# A helical binder on a DUF6017 domain

A tyrosine marks one end of the site on this DUF6017 domain-containing protein from Eubacteriales. From it runs a helix that mixes acidic and nonpolar side chains, with further helices alongside. The binder is a 94-residue miniprotein. Every structure and every effect on binding described here is a computational judgment, drawn from a predicted interface and not from measurement.

Target sequence: MQEAIEFPLLCQQFGYEDVESVTELIVDTLCSTRPTFRIGGAEMPAEQVKGRLQMLDNGHLEYVFDCMRRNTTEIRNIRAYLLTALYNA

Starting binder: SEELIALVEDLIDAIENIDGYSRREIRRRIERLLEEAREIVRKTGSKVMEFVERQLRKLLDNLDSMSKKSIAMILRIIVMIVERFIRRIAAANN

Folding the sequences together gives this model.
Amino acid sequence: MQEAIEFPLLCQQFGYEDVESVTELIVDTLCSTRPTFRIGGAEMPAEQVKGRLQMLDNGHLEYVFDCMRRNTTEIRNIRAYLLTALYNA
Amino acid sequence: SEELIALVEDLIDAIENIDGYSRREIRRRIERLLEEAREIVRKTGSKVMEFVERQLRKLLDNLDSMSKKSIAMILRIIVMIVERFIRRIAAANN
Repeated sequence: MQEAIEFPLLCQQFGYEDVESVTELIVDTLCSTRPTFRIGGAEMPAEQVKGRLQMLDNGHLEYVFDCMRRNTTEIRNIRAYLLTALYNA
Repeated sequence: SEELIALVEDLIDAIENIDGYSRREIRRRIERLLEEAREIVRKTGSKVMEFVERQLRKLLDNLDSMSKKSIAMILRIIVMIVERFIRRIAAANN
């Protein structure tokens, strides 16, 4: 399976807007200069979090979207929720 | 457009061999894609290319502070989005 093929399949599965939101979270996190990120109530070293994001594939993204669909999480902290889900994927 | 396709092909090569490219070479390729994305947005109002433009700006603003692995991951995602955009335009012209 090739990564170029996988992204169009994600757009079909999750809707284009949802994929853009996850993409933006990944980009913002990878571009950030913060030394730590809050994961599940704890601060994790940025290098560890970014290392995990660098390994993402379609399976990880599907897991994140599945987690979102099953939870009625507060909208105000959606970015922290998505990062936690990506880290634990 | 032929220019966008060529830029994507150059980026794919850089992504696959990113350790062999200097940060200046990577920056130049990102800048070229950003300029093309801006032109497409100006001409067509494409929401997809607006999104691409925003992500490329974030990448350029932070490039010197990022690992090459992080840069490659972002570029891989962006290339996948742009390839889908190209295919949609090609289909619309049929």

The binder initially lays helix 3 along the target's Tyr16, Glu20, Glu24 and Asp28, while helix 4 meets the target's Ile26, Leu30 and Gln54. Each trial mutates the binder and is compared with the template, the best design up to that point.

## The acidic helix and its flanks

Trial 1 combines Phe51→Leu/Met66→Tyr/Glu83→Ile. The phenylalanine rests on the target's Glu20, Thr23 and Glu24, the loop methionine lies on its Leu30 and Cys31, and the glutamate has no lasting partner. The modelled interface deteriorates sharply. No reliable pose emerges, so the fault cannot be traced to one mutation.

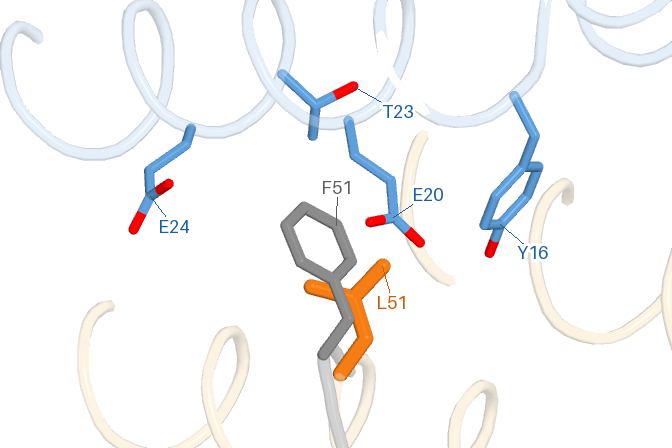
Phe51→Leu laid onto the earlier pose, with the old side chain gray, the new one orange and the target's Tyr16, Glu20, Thr23 and Glu24 blue. Dashes in these pictures mark polar contacts in a single prediction; the text counts only contacts that most of the models share.

Trial 2 pairs Phe51→Leu/Ser70→Asp, replacing the same phenylalanine and a serine that touches the target's Leu30 and hydrogen-bonds to its Gln54. The variant is predicted to bind better and becomes the template. Leucine adds the target's Tyr16 to the old contacts, and aspartate keeps those of serine. The binder's Lys47 backbone now bonds to Tyr16 and its Arg54 pairs with Glu20 and Glu24, although its residues 66, 67 and 69 lose contacts. A smaller side chain at 51 may let helix 3 settle closer, but the credit is shared.

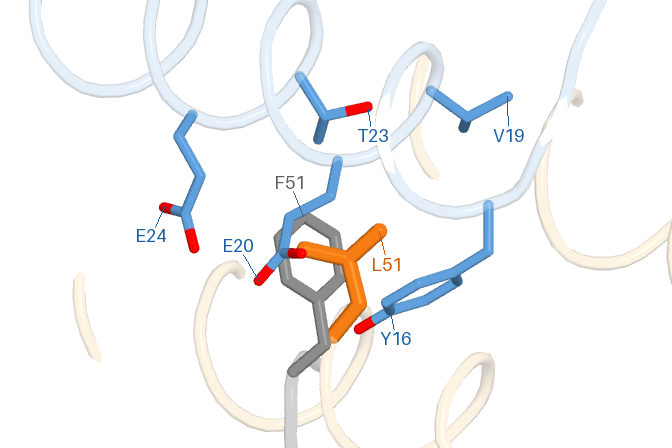
Phe51→Leu beside the target's Tyr16, Val19, Glu20, Thr23 and Glu24.

In trial 3, Leu51→Arg/Leu59→Ala changes the leucine near the target's Tyr16 and another that only grazes its Cys31. Predicted affinity is lower. Arginine forms salt bridges with the target's Glu20 and Glu24 but leaves Tyr16 and Thr23, and the binder's Arg54 loses Glu20. The new charge seems to compete for existing partners while giving up nonpolar packing.

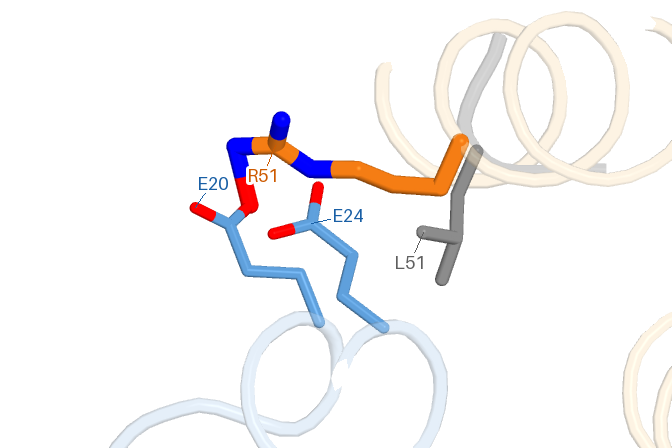
Leu51→Arg with the target's Glu20 and Glu24, the old binder laid onto the new pose.

Trial 4, Arg54→Tyr/Asp70→Ile, replaces the arginine bridging the target's Glu20 and Glu24 and the aspartate bonded to its Gln54. It scores far below the template and yields no dependable placement. Tyrosine cannot form a salt bridge, nor isoleucine a side-chain hydrogen bond, so either loss could be responsible.

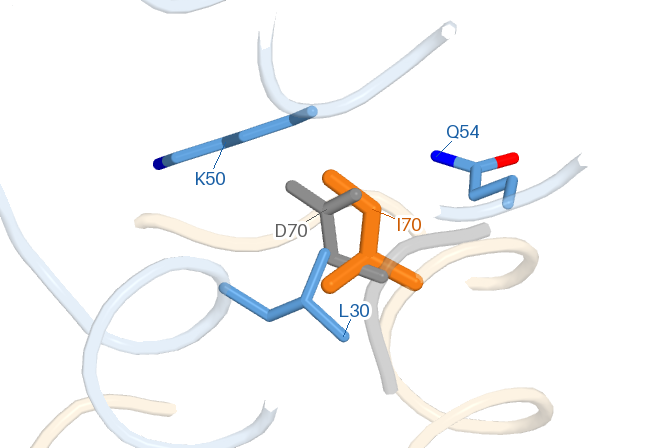
Asp70→Ile near the target's Leu30, Lys50 and Gln54.

## Helix 4 beside the target's Gln54

Trial 5 introduces Lys69→Tyr/Met73→Trp. The lysine's backbone bonds to the target's Gln54, and the methionine lies against its Leu30, Leu53, Gln54 and Leu56. The result is inferior by the score. Tyrosine finds no steady partner, tryptophan trades the target's Leu53 for Leu61, and the binder shifts, gaining contacts with the target's Phe65 and Asp66. The bulky rings may not fit the original seating.

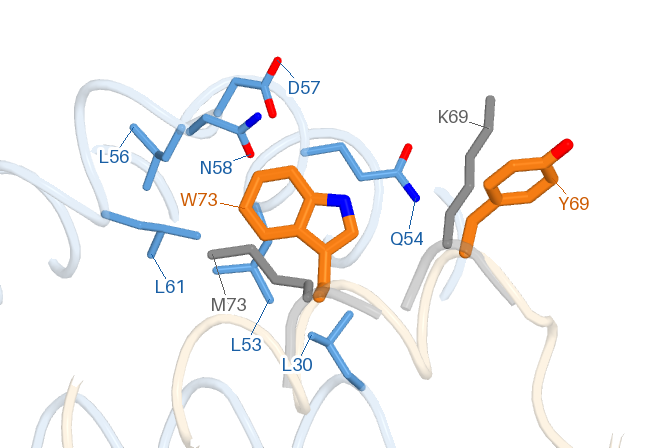
Lys69→Tyr/Met73→Trp near the target's Leu30, Leu53, Gln54, Leu56 and Leu61, the old binder laid onto the new pose.

## From the target's Tyr16 to Cys31

Trial 6 makes Lys47→Arg/Arg54→Gln, where the lysine leans on the target's Tyr16 and the arginine pairs with its Glu20 and Glu24. Predicted affinity falls steeply, and the model cannot place the binder with confidence. The first mutation conserves charge, which makes the lost salt bridges the likelier cause.

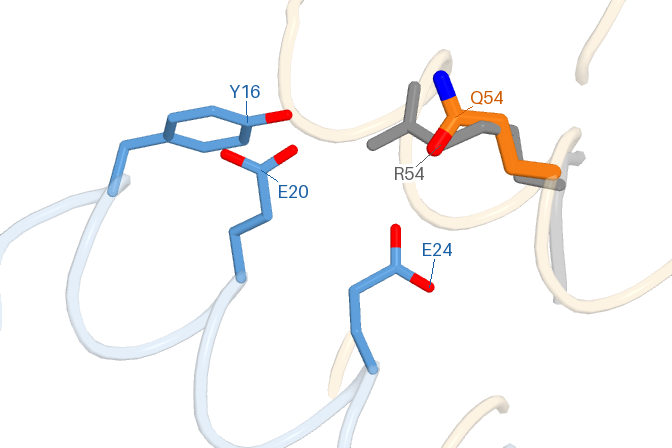
Arg54→Gln laid onto the earlier pose, with the target's Tyr16, Glu20 and Glu24.

Trial 7 is Leu51→Trp/Lys58→Glu. The leucine covers the target's surface from Tyr16 to Glu24, while the lysine crosses its Val27 and pairs with its Glu24 and Asp28. This variant is predicted to bind much worse, and its position is uncertain. Glutamate would face like charges, and tryptophan may crowd the helix.

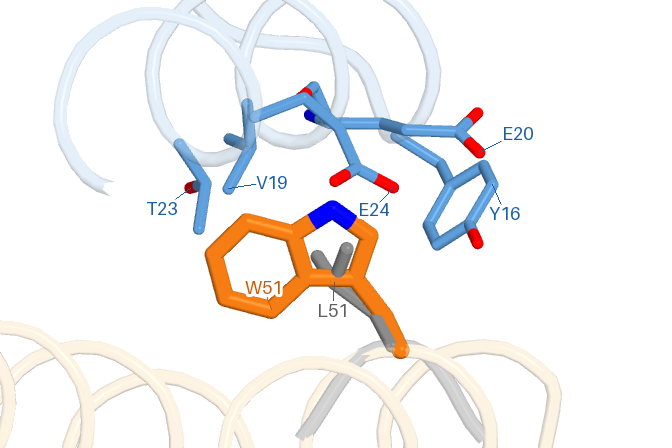
Leu51→Trp laid onto the earlier pose, near the target's Tyr16, Val19, Glu20, Thr23 and Glu24.

With Arg54→Lys/Ile74→Met, trial 8 alters the partner of the target's Glu20 and Glu24 and an isoleucine seated on its Val27 and Leu30. The modelled interface deteriorates badly, leaving no trustworthy pose. Both mutations preserve chemical class, so shape may matter: lysine lacks arginine's broad bonding group, and methionine is longer and more flexible than isoleucine.

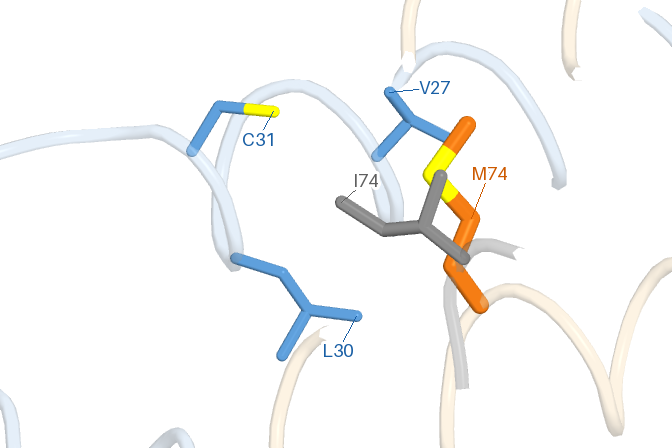
Ile74→Met beside the target's Val27, Leu30 and Cys31.

Trial 9 brings together Gln55→Lys/Leu59→His/Ile74→Val. The glutamine touches the target's Thr23 and Val27 and bonds to its Glu24, the leucine brushes its Cys31, and the isoleucine covers its Val27 and Leu30. The combination scores far below the template, without a credible pose. Valine may underfill the nonpolar patch, though the other mutations are equally open to suspicion.

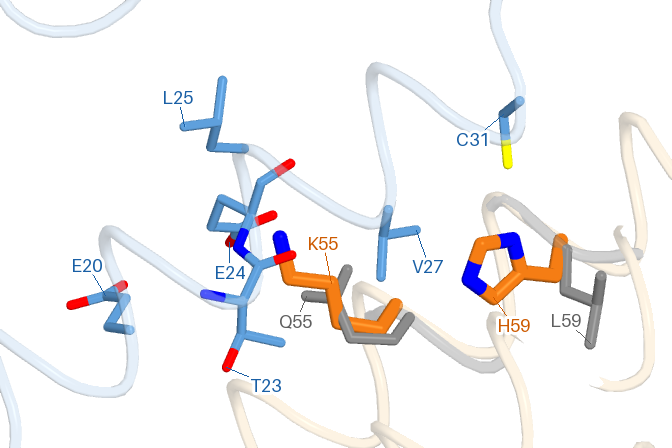
Gln55→Lys/Leu59→His laid onto the earlier pose, near the target's Glu20, Thr23, Glu24, Val27 and Cys31.

In trial 10, Arg54→Lys/Lys58→Phe changes both residues that form salt bridges along the target's Glu20, Glu24 and Asp28. Predicted affinity is about level, and the template stays. The pose, however, is different: lysine touches the target's Ala4, and phenylalanine its Ala4 and Glu6. The tie therefore does not show that the original site tolerates these mutations.

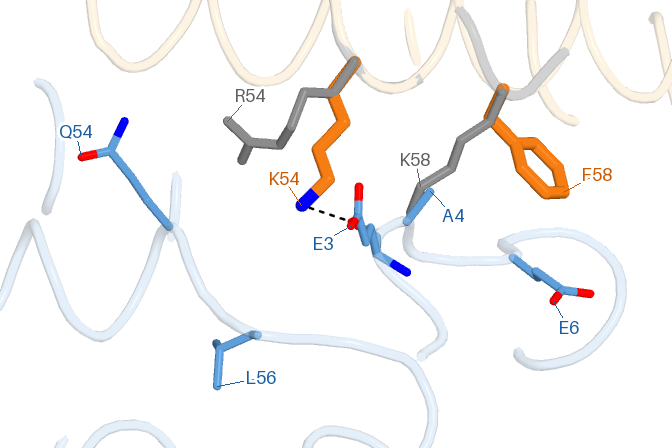
Arg54→Lys/Lys58→Phe near the target's Glu3, Ala4 and Glu6, the old binder laid onto the new pose.

## Around the target's Thr23 and Leu61

Trial 11 makes Gln55→His/Ile77→Val. The glutamine bonds to the target's Glu24 and touches its Thr23 and Val27, and the isoleucine rests on its Ile26. The modelled interface improves, making this the template. Histidine hydrogen-bonds to the target's Thr23 and lies against Thr23, Glu24 and Val27, while valine meets Thr23 in place of Ile26. The binder's Met80 gains the target's Asp57, though some contacts with Tyr16 and that of Leu51 with Thr23 disappear. A ring that both packs and bonds plausibly suits this partly polar spot, but its effect is not isolated.

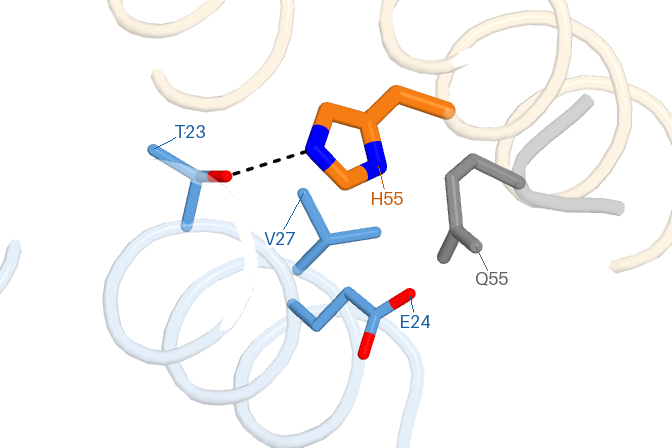
Gln55→His with the target's Thr23, Glu24 and Val27.

Trial 12 applies Leu51→Ile/Met80→Lys. The leucine now contacts the target's Tyr16, Val19 and Glu20, and the methionine its Asp57, Asn58 and Leu61. The variant is far inferior by the score. Isoleucine retains only Glu20, and lysine loses Asp57. Salt bridges gained elsewhere, to the target's Glu24 and Glu62, do not compensate. Branching near the backbone may shorten the reach of residue 51, and a charge may sit poorly against Leu61.

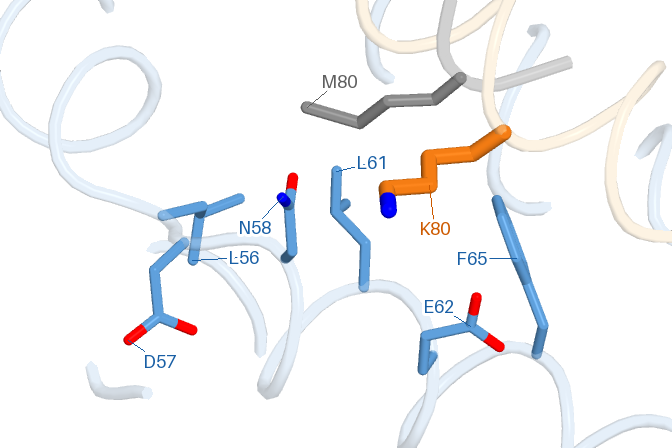
Met80→Lys near the target's Asp57, Asn58, Leu61, Glu62 and Phe65.

## The target's Val27, Leu30 and their neighbors

Trial 13, Ile74→Lys/Phe85→Leu, exchanges the isoleucine on the target's Val27 and Leu30 and a phenylalanine with no regular target contact. Predicted affinity is much lower, and no convincing complex forms. Burying a charge on nonpolar side chains is probably costly, although the second mutation could disturb the binder's own fold.

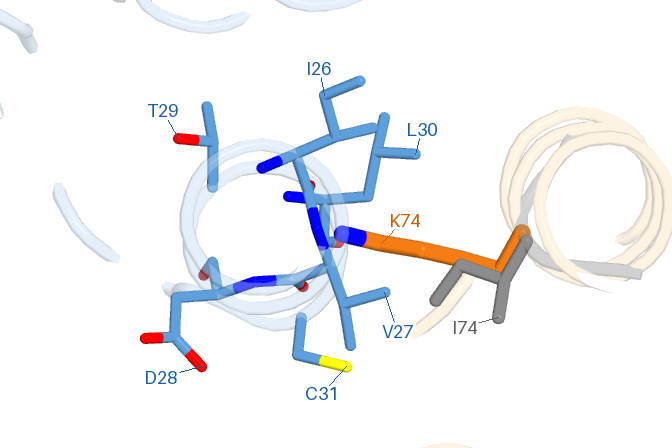
Ile74→Lys laid onto the earlier pose, near the target's Ile26, Val27, Asp28, Leu30 and Cys31.

Trial 14 tests Leu59→Tyr/Lys69→Thr. The leucine scarcely reaches the target's Cys31, and the lysine bonds to its Gln54 through the backbone. The binder is predicted to bind far worse and has no well-defined pose. Such modest contacts do not explain so large a loss.

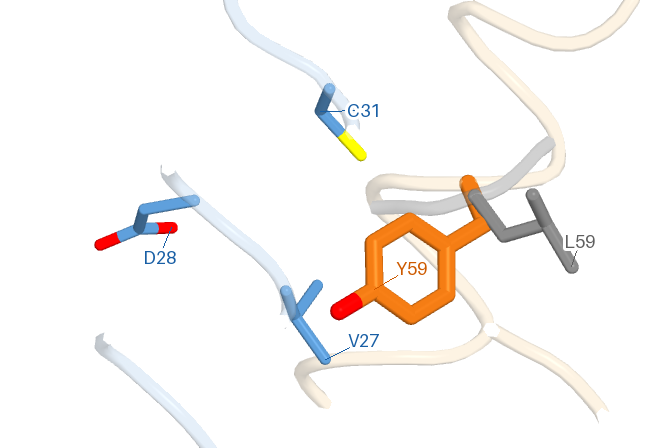
Leu59→Tyr laid onto the earlier pose, beside the target's Val27, Asp28 and Cys31.

Trial 15 combines Lys69→Gly/Met73→Ala/Val77→Leu. Besides that lysine, it replaces the methionine on the target's Leu30, Leu53 and Gln54 and the valine on its Thr23. It scores above the template and takes its place. Glycine only skims the target's Gln54, alanine touches just that residue, and leucine spans Thr23 and Ile26. Less bulk at 69 and 73 may let helix 4 seat more comfortably while leucine fills the space farther along. This would fit trial 5, though no mutation is tested alone.

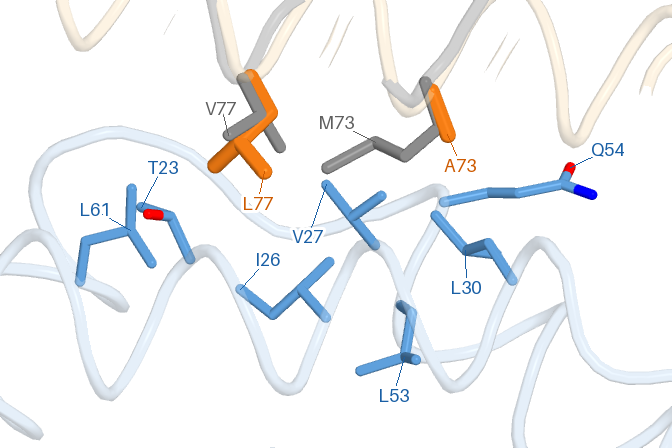
Met73→Ala/Val77→Leu among the target's Thr23, Ile26, Leu30, Leu53 and Gln54.

## The ends of the contact surface

Trial 16 makes Leu51→Ile/Leu59→Lys/Arg84→Gln. The first leucine touches the target's Tyr16, Val19 and Glu20, and the second grazes its Cys31. The arginine lies on its Val19 and Phe65 and pairs with its Glu62. The modelled interface deteriorates severely, and the pose becomes unreliable. Isoleucine at 51 again accompanies a large loss, but removing the salt bridge could matter as much.

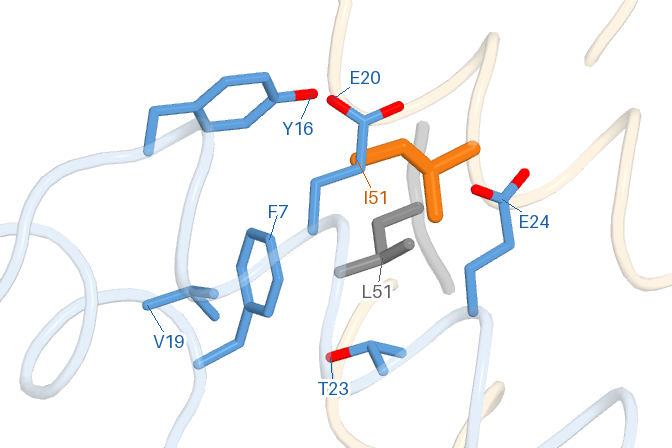
Leu51→Ile near the target's Tyr16, Val19, Glu20, Thr23 and Glu24.

In trial 17, Asp70→Val/Arg84→His replaces that arginine and the aspartate, which contacts the target's Leu30 and Lys50 and bonds to its Gln54. Predicted affinity drops greatly. Valine keeps only Leu30, and histidine leaves the arginine's partners for the target's Cys11. Helix 4 appears to have lost a polar anchor at each end.

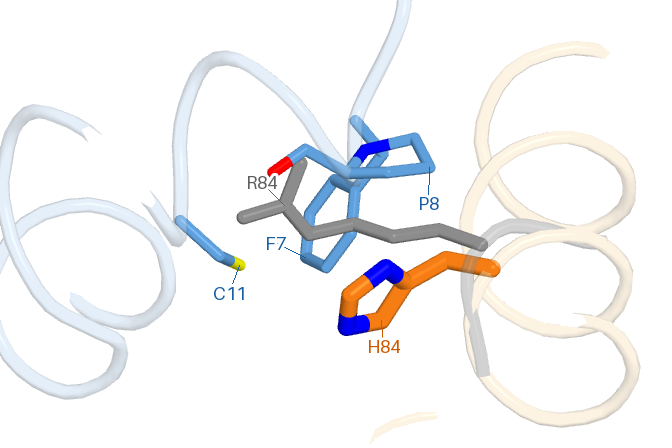
Arg84→His near the target's Phe7, Pro8 and Cys11, the old binder laid onto the new pose.

Trial 18, Asp70→Asn/Ile81→Gln, changes the same aspartate and an isoleucine resting on the target's Thr23. The result scores far below the template. Asparagine preserves the aspartate's contacts, whereas glutamine turns to the target's Phe7. The binder's His55 and Arg76 lose their hydrogen bonds to Thr23 and the Gln54 backbone. A polar residue at 81 may unsettle the packing, though the loss of charge near the target's Lys50 could also contribute.

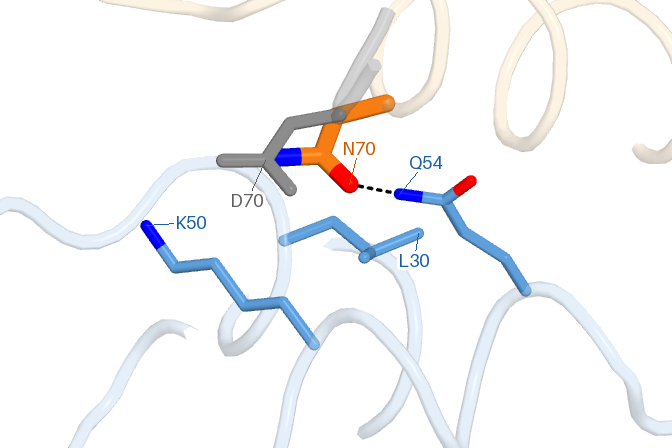
Asp70→Asn with the target's Leu30, Lys50 and Gln54.

## The whole interface

The best design is that of trial 15, carrying Phe51→Leu/Gln55→His/Lys69→Gly/Ser70→Asp/Met73→Ala/Ile77→Leu. It is predicted to bind far better than the starting binder, and its interface is modelled with confidence.

Final binder: SEELIALVEDLIDAIENIDGYSRREIRRRIERLLEEAREIVRKTGSKVMELVERHLRKLLDNLDSMSKGDIAAILRLIVMIVERFIRRIAAANN

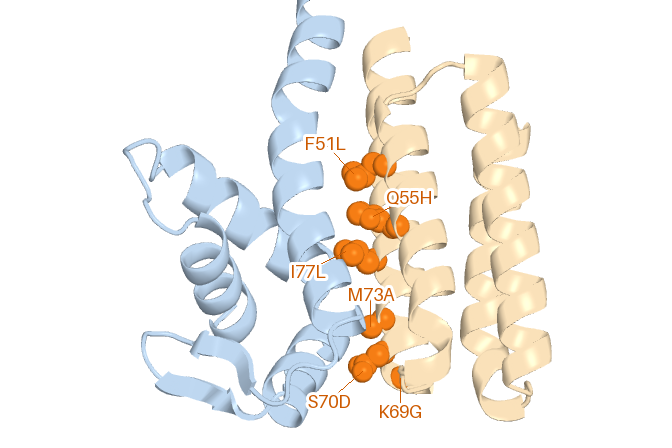
The final complex, with the target pale blue, the binder pale orange and side chains that differ from the start as orange spheres.

Because the mutations come in groups, each preference is an inference. On binder helix 3, the predictions favor leucine at 51 against the target's Tyr16 and Val19, and histidine at 55 bonded to its Thr23. Arginine at 54 and lysine at 58 complement the target's Glu20, Glu24 and Asp28.

On helix 4, they favor aliphatic residues at 74, 77 and 81 over the target's Thr23, Ile26, Val27 and Leu30, with methionine at 80 on its Leu61. Small residues at 69 and 73 and aspartate at 70 suit the surroundings of the target's Gln54, while arginine at 84 reaches its Glu62.

The predictions argue against bulky rings at binder positions 69 and 73, against isoleucine, arginine or tryptophan at 51, and against giving up the positive charges that face the target's acids. They also disfavor nonpolar side chains at 70 and polar or charged ones at 74, 80 and 81.